Client: Here is my target, a glutathione-dependent peroxiredoxin from Gammaproteobacteria: MLFAVPGAFTPTCSAKHLPGYVEHFEQFRKRGIEVLCTAVNDPFVMQAWGRSQLIPDGLHLLPDGNAELARALGLEIDASGSGMGLRSRRYALYADDAVVKALFVEEPGEFKVSAADYVLQHLPD

And my starting nanobody: QVQLVESGGGLVQAGGSLRLSCAASGIISSIQIMGWYRQAPGKERELVAGIYGSGGSTYYADSVKGRFTISRDNAKNTVYLQMNSLKPEDTAVYYCAASTTRNPYELYWGQGTQVTVSS

Co-folded model of the target and the binder:
């Protein structure tokens, strides 16, 4: 399971999105699903952000600081109006053996379908 | 906004047990996740156990799984770490930590309590 946030240290990301995956981490682990969090932030920002949260061992923070993953998925967004530059949309992606099985992409400004509890209820397992 | 006070540390022989307590005060309704970290001399602080949300979902590091139990008493706003079958490698300063919805940009920390396990 890969989930993406528009930015480390931003309000919804820090208060809801990442904490939700931290809270439900054991449910993913029991199903044999690895959990990764990505954002268009450099590795130093991502490391500092991880230290601000109770990150279980095995939940990985994946820096996408050059937006390579966001562009490869076609999920980049221009956040220049907020002073954030190029970022990713908020989404969750479930893959099995490198095959994408489900993709949950938020509408701008929303936080619903990419949340850990929603994704757990809608996975094919 | 949140204060955390640990207690229950001490010296114990290998195979023994200790129960750590962490009492939370202040704006406790904003607490989202609580946990126990430990830091041995010369090592980085590591998350040992966590208790998440009002539903009581739990996390344990592999090194303590089956020996440690995290629990909470909602009436007292207190989180406990029951540590059984203690080993010398469990020797560390144990820190209570909390994340909150009102200040999600940093963790709140207790002062720490020393646990020493003699062989």
């Amino acid at each position: 399971m890969l989930f993406a946030v528009p930015g480390a240290f931003t309000p919804t990301c820090s208060a809801k999105h990442l904490p939700g995956y931290v809270e439900h981490f054991e449910q993913f682990r029991k199903r044999g699903i690895e959990v990764l969090c990505t954002a268009v932030n450099d590795p130093f920002v991502m490391q500092a952000w991880g230290r601000s949260q109770l990150i279980p061992d095995g939940l990985h923070l994946l820096p996408d600081g050059n937006a390579e993953l966001a562009r490869a998925l076609g999920l980049e967004i221009d956040a220049s109006g907020s002073g954030m530059g190029l970022r990713s949309r908020r989404y969750a992606l479930y893959a099995d053996d490198a095959v994408v099985k489900a993709l949950f992409v938020e509408e701008p400004g929303e936080f619903k379908v990419s949340a850990a509890d929603y994704v757990l209820q809608h996975l094919p397992d | 906004q949140v204060q955390l006070v640990e207690s229950g540390g001490g010296l114990v022989q290998a195979g023994g047990s200790l129960r750590l307590s962490c009492a939370a005060s202040g704006i406790i309704s904003s607490i989202q996740i609580m946990g126990w970290y430990r830091q041995a001399p010369g090592k980085e602080r590591e998350l040992v156990a966590g208790i998440y949300g009002s539903g009581g979902s739990t996390y344990y590091a592999d090194s303590v799984k089956g020996r440690f139990t995290i629990s909470r008493d909602n009436a007292k706003n207190t989180v406990y770490l029951q540590m059984n079958s203690l080993k010398p490698e469990d020797t560390a300063v144990y820190y209570c930590a909390a994340s909150t919805t009102r200040n999600p940009y940093e963790l709140y920390w207790g002062q720490g309590t020393q646990v020493t396990v003699s062989s």

Where does it sit?

Consultant: Across the target's helical stretch from P11 to R29 and the segment from R51 to D57, with F9 at the edge. CDR1, CDR2, CDR3 and some framework residues all take part. Numbering is sequential along each chain, and changes always refer to the nanobody. Every binding verdict is a prediction drawn from a modeled interface, so structures and outcomes alike are computed, not measured.

Client: What does M34I/G53N/T58R do?

Consultant: The original residues only graze the target, at L54, E23 and E26 respectively. Predicted affinity decreases. The variant has no reliable placement, and such faint contacts don't explain why.

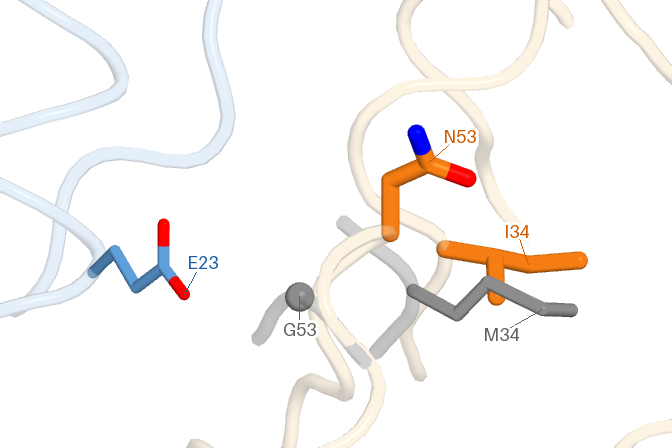
M34I and G53N near target E23, with old side chains gray, new ones orange and target residues blue. These views use one predicted model apiece and draw its polar contacts as dashes; the text goes by what most predictions agree on, which may be fewer bonds.

Client: And G35W/S99T/P104V?

Consultant: G35 and S99 brush target L54, while P104 rests against target S14 and A15 and hydrogen-bonds through its backbone to Q53. This is expected to reduce affinity sharply, and the binding geometry becomes uncertain. Losing proline's rigidity may loosen CDR3, or tryptophan may crowd the interface.

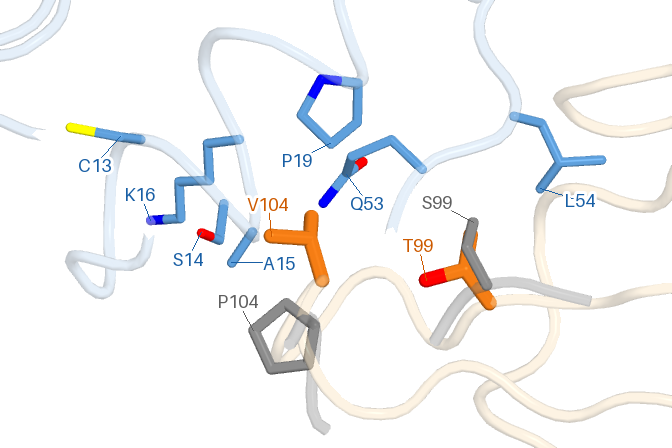
P104V and S99T overlaid on the starting pose, near target S14, A15, Q53 and L54.

Client: How about I33L/G53S/Y105P?

Consultant: I33 touches target P19, V22 and L54, G53 skims target E23, and Y105 lies against target F9 and S14. Predicted affinity falls steeply, with no dependable complex. Proline removes an aromatic partner for F9 and constrains the backbone, a plausible but unisolated cause.

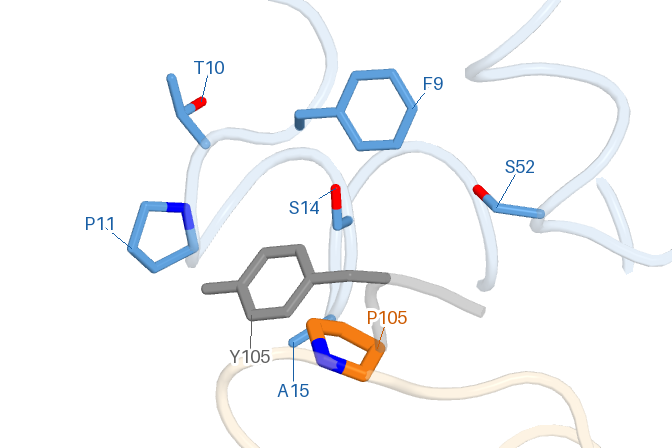
Y105P overlaid on the starting pose, near target F9, P11 and S14.

Client: What happens with Y52F/A97E?

Consultant: Y52 leans on target V22 and E23, and A97 just reaches target L54. A large decrease in affinity is predicted, and the model cannot settle on an arrangement. Phenylalanine keeps the ring and loses only the hydroxyl, so I suspect the charge placed near a leucine, though either change could matter.

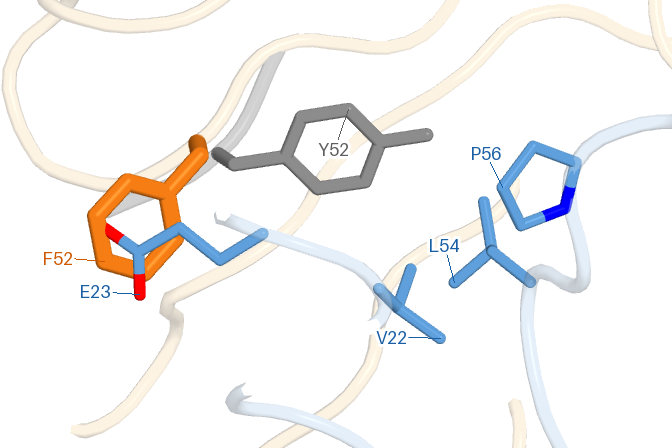
Y52F overlaid on the starting pose, near target V22, E23 and L54.

Client: Y105T/E106P?

Consultant: Y105 covers target F9 and S14, and E106 has marginal contact with target S52. The pair is expected to reduce affinity greatly, leaving the placement unresolved. Threonine probably cannot span the surface tyrosine does, and proline may reshape the loop.

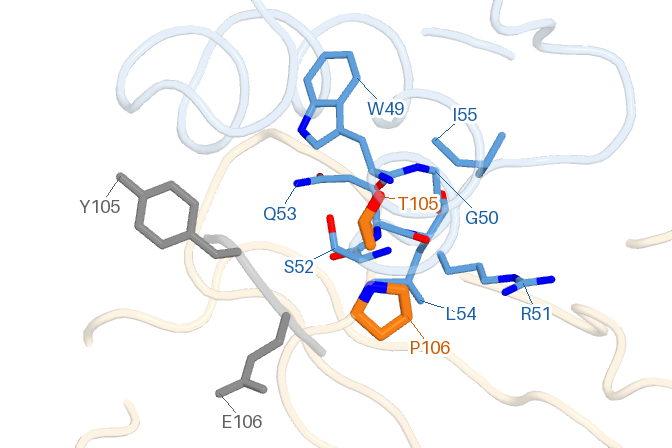
Y105T and E106P overlaid on the starting pose, near target R51, S52 and Q53.

Client: What about G35T/P104K/E106G?

Consultant: G35 and E106 lightly touch target L54 and S52 respectively, and P104 meets target S14, A15 and Q53. Predicted affinity drops heavily, without a trustworthy structure. Removing a proline while adding a glycine could make CDR3 too flexible to hold its contacts.

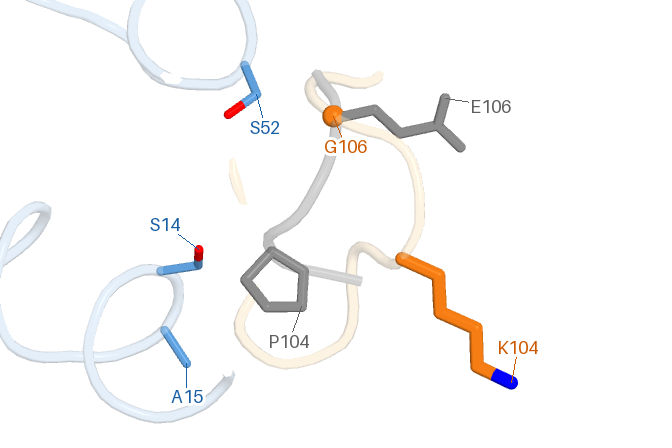
P104K and E106G overlaid on the starting pose, near target S14, A15 and S52.

Client: And Y52R/Y59D/E106K?

Consultant: Y52 meets target V22 and E23, while E106 grazes target S52. Y59 lies on target F25 and P56 and hydrogen-bonds to the D57 backbone. These changes are expected to reduce affinity markedly, and no convincing complex emerges. Two rings give way to charges, and the aspartate may also be repelled by target E26 and D57.

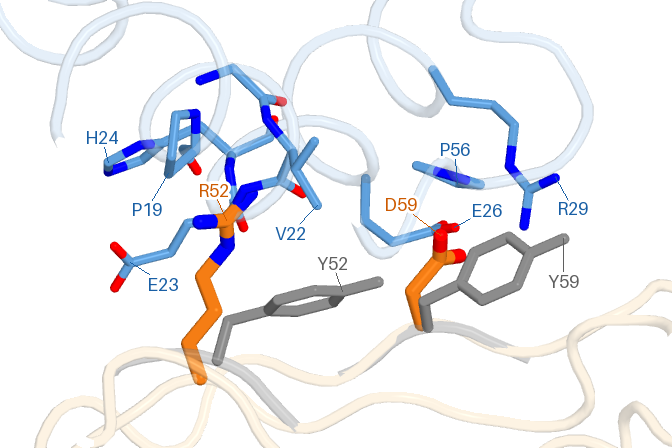
Y59D and Y52R overlaid on the starting pose, near target V22, E23, E26 and P56.

Client: How does Y52W/S99F fare?

Consultant: Y52 sits against target V22 and E23, and S99 is at the fringe of target L54. Predicted affinity decreases substantially, and the orientation is uncertain. Both replacements are larger, rigid aromatics that may not fit.

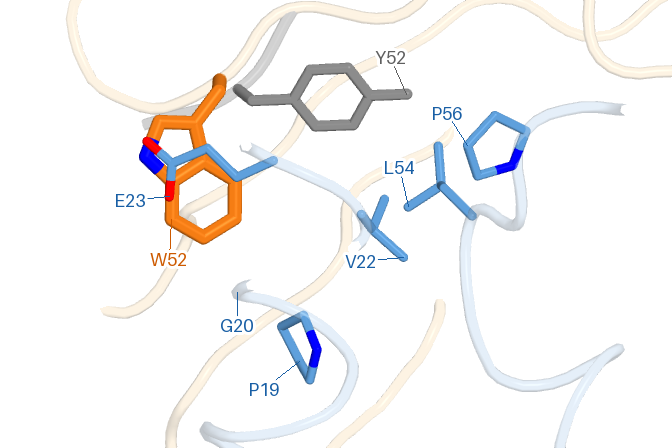
Y52W overlaid on the starting pose, near target P19, V22, E23 and L54.

Client: What about G56S/S99K?

Consultant: G56 makes no consistent contact, and S99 only brushes target L54. Predicted affinity increases, making this the current lead. K99 hydrogen-bonds to the target's S14 backbone and lies along Q53, while S56 stays clear. The nanobody's Y105 gains a backbone hydrogen bond to target S52, though its L107 loses target Q53. Lysine is the likelier contributor, since its slender chain can reach a backbone carbonyl that threonine or phenylalanine could not bond to from there.

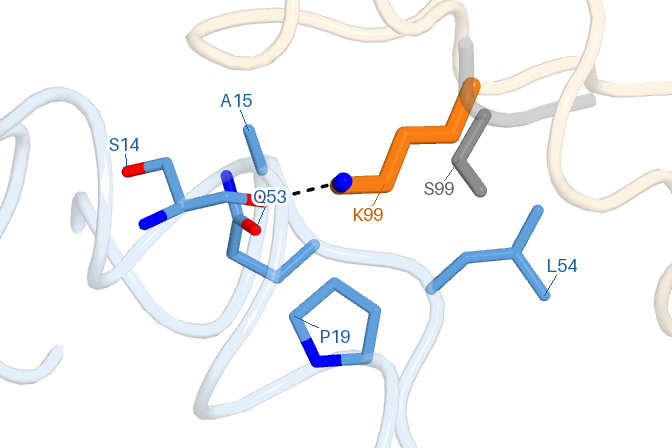
S99K near target S14, Q53 and L54.

Client: On that lead, what does Q32V/Y52R/L107Y do?

Consultant: Q32 hydrogen-bonds to the target's A15 backbone and touches P19. Y52 now meets target P19 and E23, and L107 meets target S52 and L54. Expect a large decrease in predicted affinity, with no secure placement. Valine cannot make glutamine's side-chain hydrogen bond, and the other changes may spoil the fit.

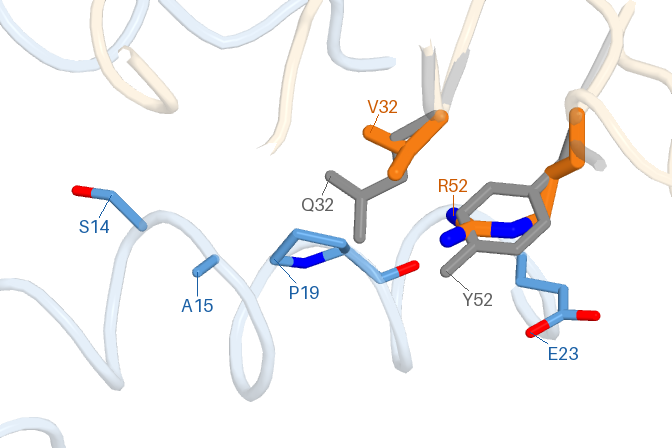
Y52R and Q32V overlaid on the lead's pose, near target A15, P19 and E23.

Client: And T58H/K99N/Y105L?

Consultant: T58 skims target E26, and K99 engages target S14 and Q53. Y105 covers target F9, P11 and S14, with its backbone bonded to S52. The variant is expected to reduce affinity considerably, and its structure is unreliable. Asparagine probably lacks lysine's reach, and leucine lacks tyrosine's broad face.

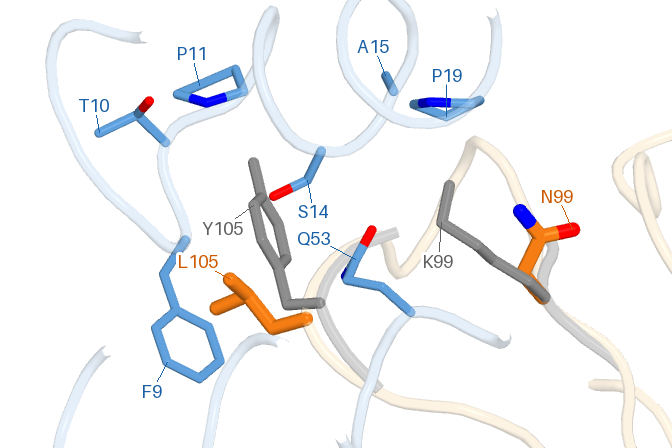
Y105L and K99N overlaid on the lead's pose, near target F9, P11, S14 and Q53.

Client: Y59V/A98W?

Consultant: In this lead Y59 rests on target P56, and A98 hardly reaches target L54. Predicted affinity is much lower, and the complex is poorly defined. Valine may be too short to cover the proline, while tryptophan could disturb the base of CDR3.

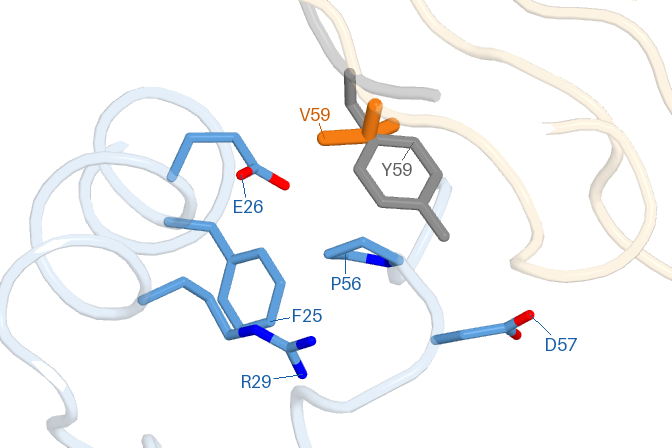
Y59V near target F25, P56 and D57.

Client: What does S57T/E106P bring?

Consultant: S57 hydrogen-bonds to the target's E23 backbone, and E106 grazes target S52. This is expected to reduce affinity. T57 keeps the bond and adds contact with E23, but P106 has no lasting contact. Nearby, P104 loses target A15 and its bond to Q53, and Y105 loses its bond to target S52. That pattern suggests the new proline distorts CDR3.

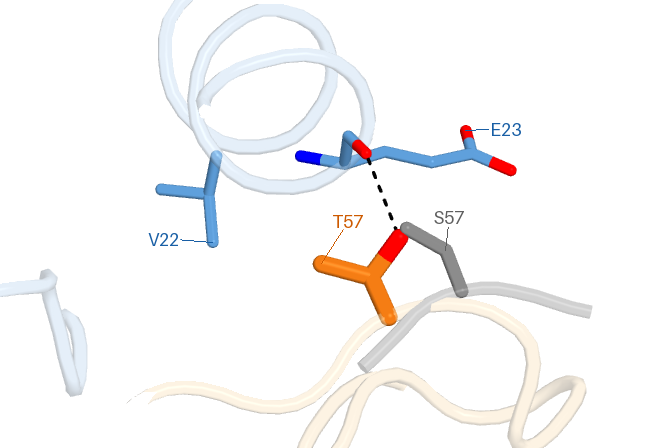
S57T near target V22 and E23.

Client: How about I33G/M34V?

Consultant: I33 presses against target L54, which M34 only brushes. The pair is expected to enhance affinity and becomes the current lead, retaining G56S/S99K. G33 and V34 make little contact themselves, but the nanobody's Y52 and K99 now meet target L54, and its L107 regains target Q53. Smaller side chains may let these neighbors close in.

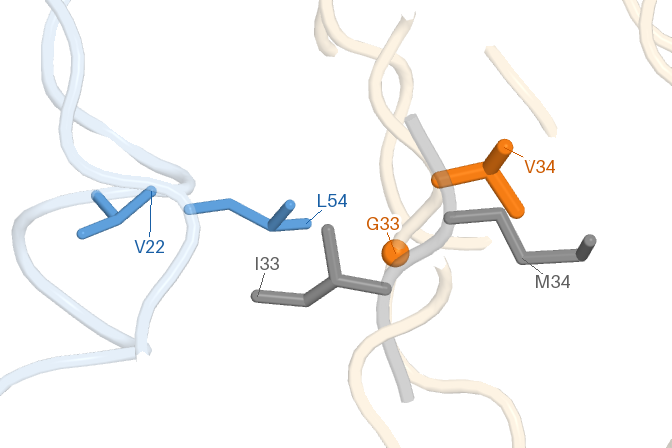
I33G and M34V near target V22 and L54.

Client: And V34M/Y105I from there?

Consultant: V34 skims target L54, while Y105 spans target F9, P11 and S14 and bonds to S52. Predicted affinity decreases. M34 still only skims L54, and I105 keeps just F9. The nanobody's L107 loses target Q53, although framework E44 gains a salt bridge to target R51 and framework L47 meets target L54. Those gains apparently cannot replace the ring's coverage, but the restored methionine may also contribute.

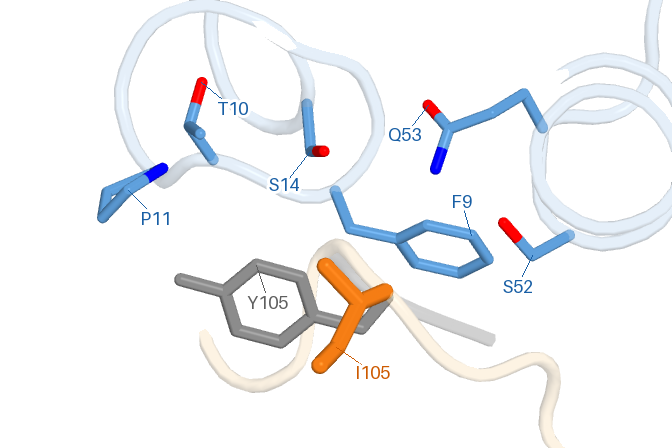
Y105I near target F9, P11, S14 and S52.

Client: What about G35W/Y59H?

Consultant: G35 is marginally in touch with target L54. Y59 contacts target F25 and P56 and bonds to the D57 backbone. Predicted affinity decreases sharply. Yet W35 reaches target V22, L54, I55 and P56, and H59 keeps the tyrosine's partners while adding a hydrogen bond to target E26. The contacts don't explain the loss, though tryptophan may strain a space suited to glycine.

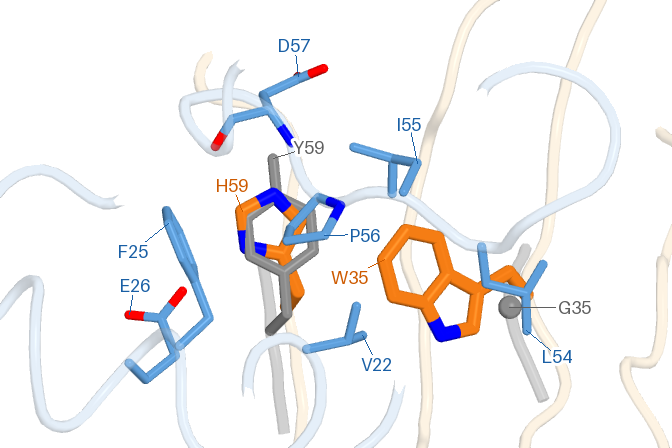
Y59H and G35W near target V22, F25, E26, L54 and P56.

Client: What happens with S54R/G55R/T101E?

Consultant: None of the original residues holds a persistent contact. Predicted affinity increases, so this becomes the current lead. R54 grazes target E23, R55 target H24 and Q27, and E101 target A15 and K16. The nanobody's S57 adds contact with target E23, while its L107 loses target Q53. Opposite charges near E23 and K16 may help, although the new residues form no salt bridge and none can be credited alone.

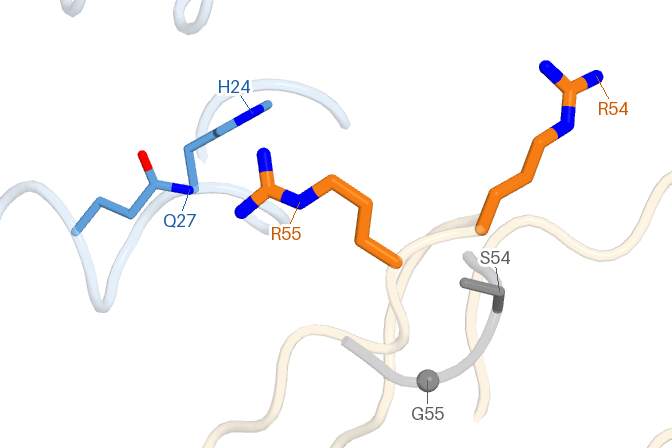
G55R and S54R near target H24 and Q27, with the previous nanobody overlaid on the new pose.

Client: Which design is best overall?

Consultant: That one, carrying I33G/M34V/S54R/G55R/G56S/S99K/T101E. Its predicted affinity is far above the starting design's, and its interface is modeled with confidence. The sequence is: QVQLVESGGGLVQAGGSLRLSCAASGIISSIQGVGWYRQAPGKERELVAGIYGRRSSTYYADSVKGRFTISRDNAKNTVYLQMNSLKPEDTAVYYCAAKTERNPYELYWGQGTQVTVSS

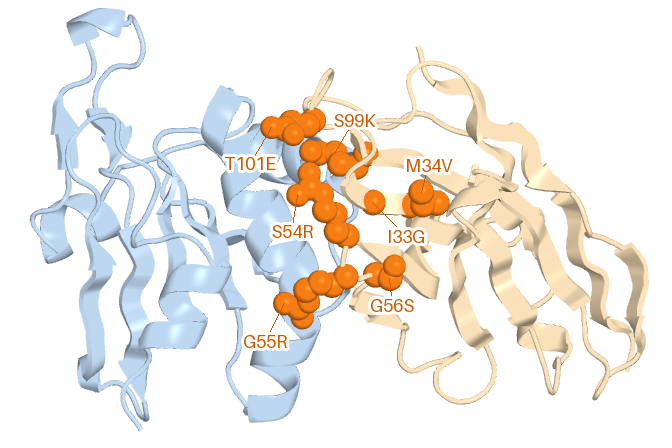
The final complex, with the target pale blue, the nanobody pale orange and side chains differing from the start as orange spheres.

Client: So what does this target want from a binder?

Consultant: The predictions favor close enclosure of target L54, here by the nanobody's Y37, Y52, K99 and L107, with small residues at 33 and 35. They favor tyrosines over the target's nonpolar patches: Y52 at V22, Y59 at F25 and P56, and Y105 at F9 and P11. The target's exposed backbone suits hydrogen-bonding side chains, with Q32 reaching A15, Y52 reaching L54, Y59 reaching D57 and K99 reaching S14. A rigid P104 fits against target S14 and A15. At the rim, complementary charge looks useful, including framework D62 paired with target R29, although framework K65 remains close to that same positive charge.

The predictions argue against replacing those tyrosines or P104, putting proline at 105 or 106, and forcing bulky aromatics into 35, 98 or 99. Every variant combines changes, so these preferences are inferred from patterns and remain untested one position at a time.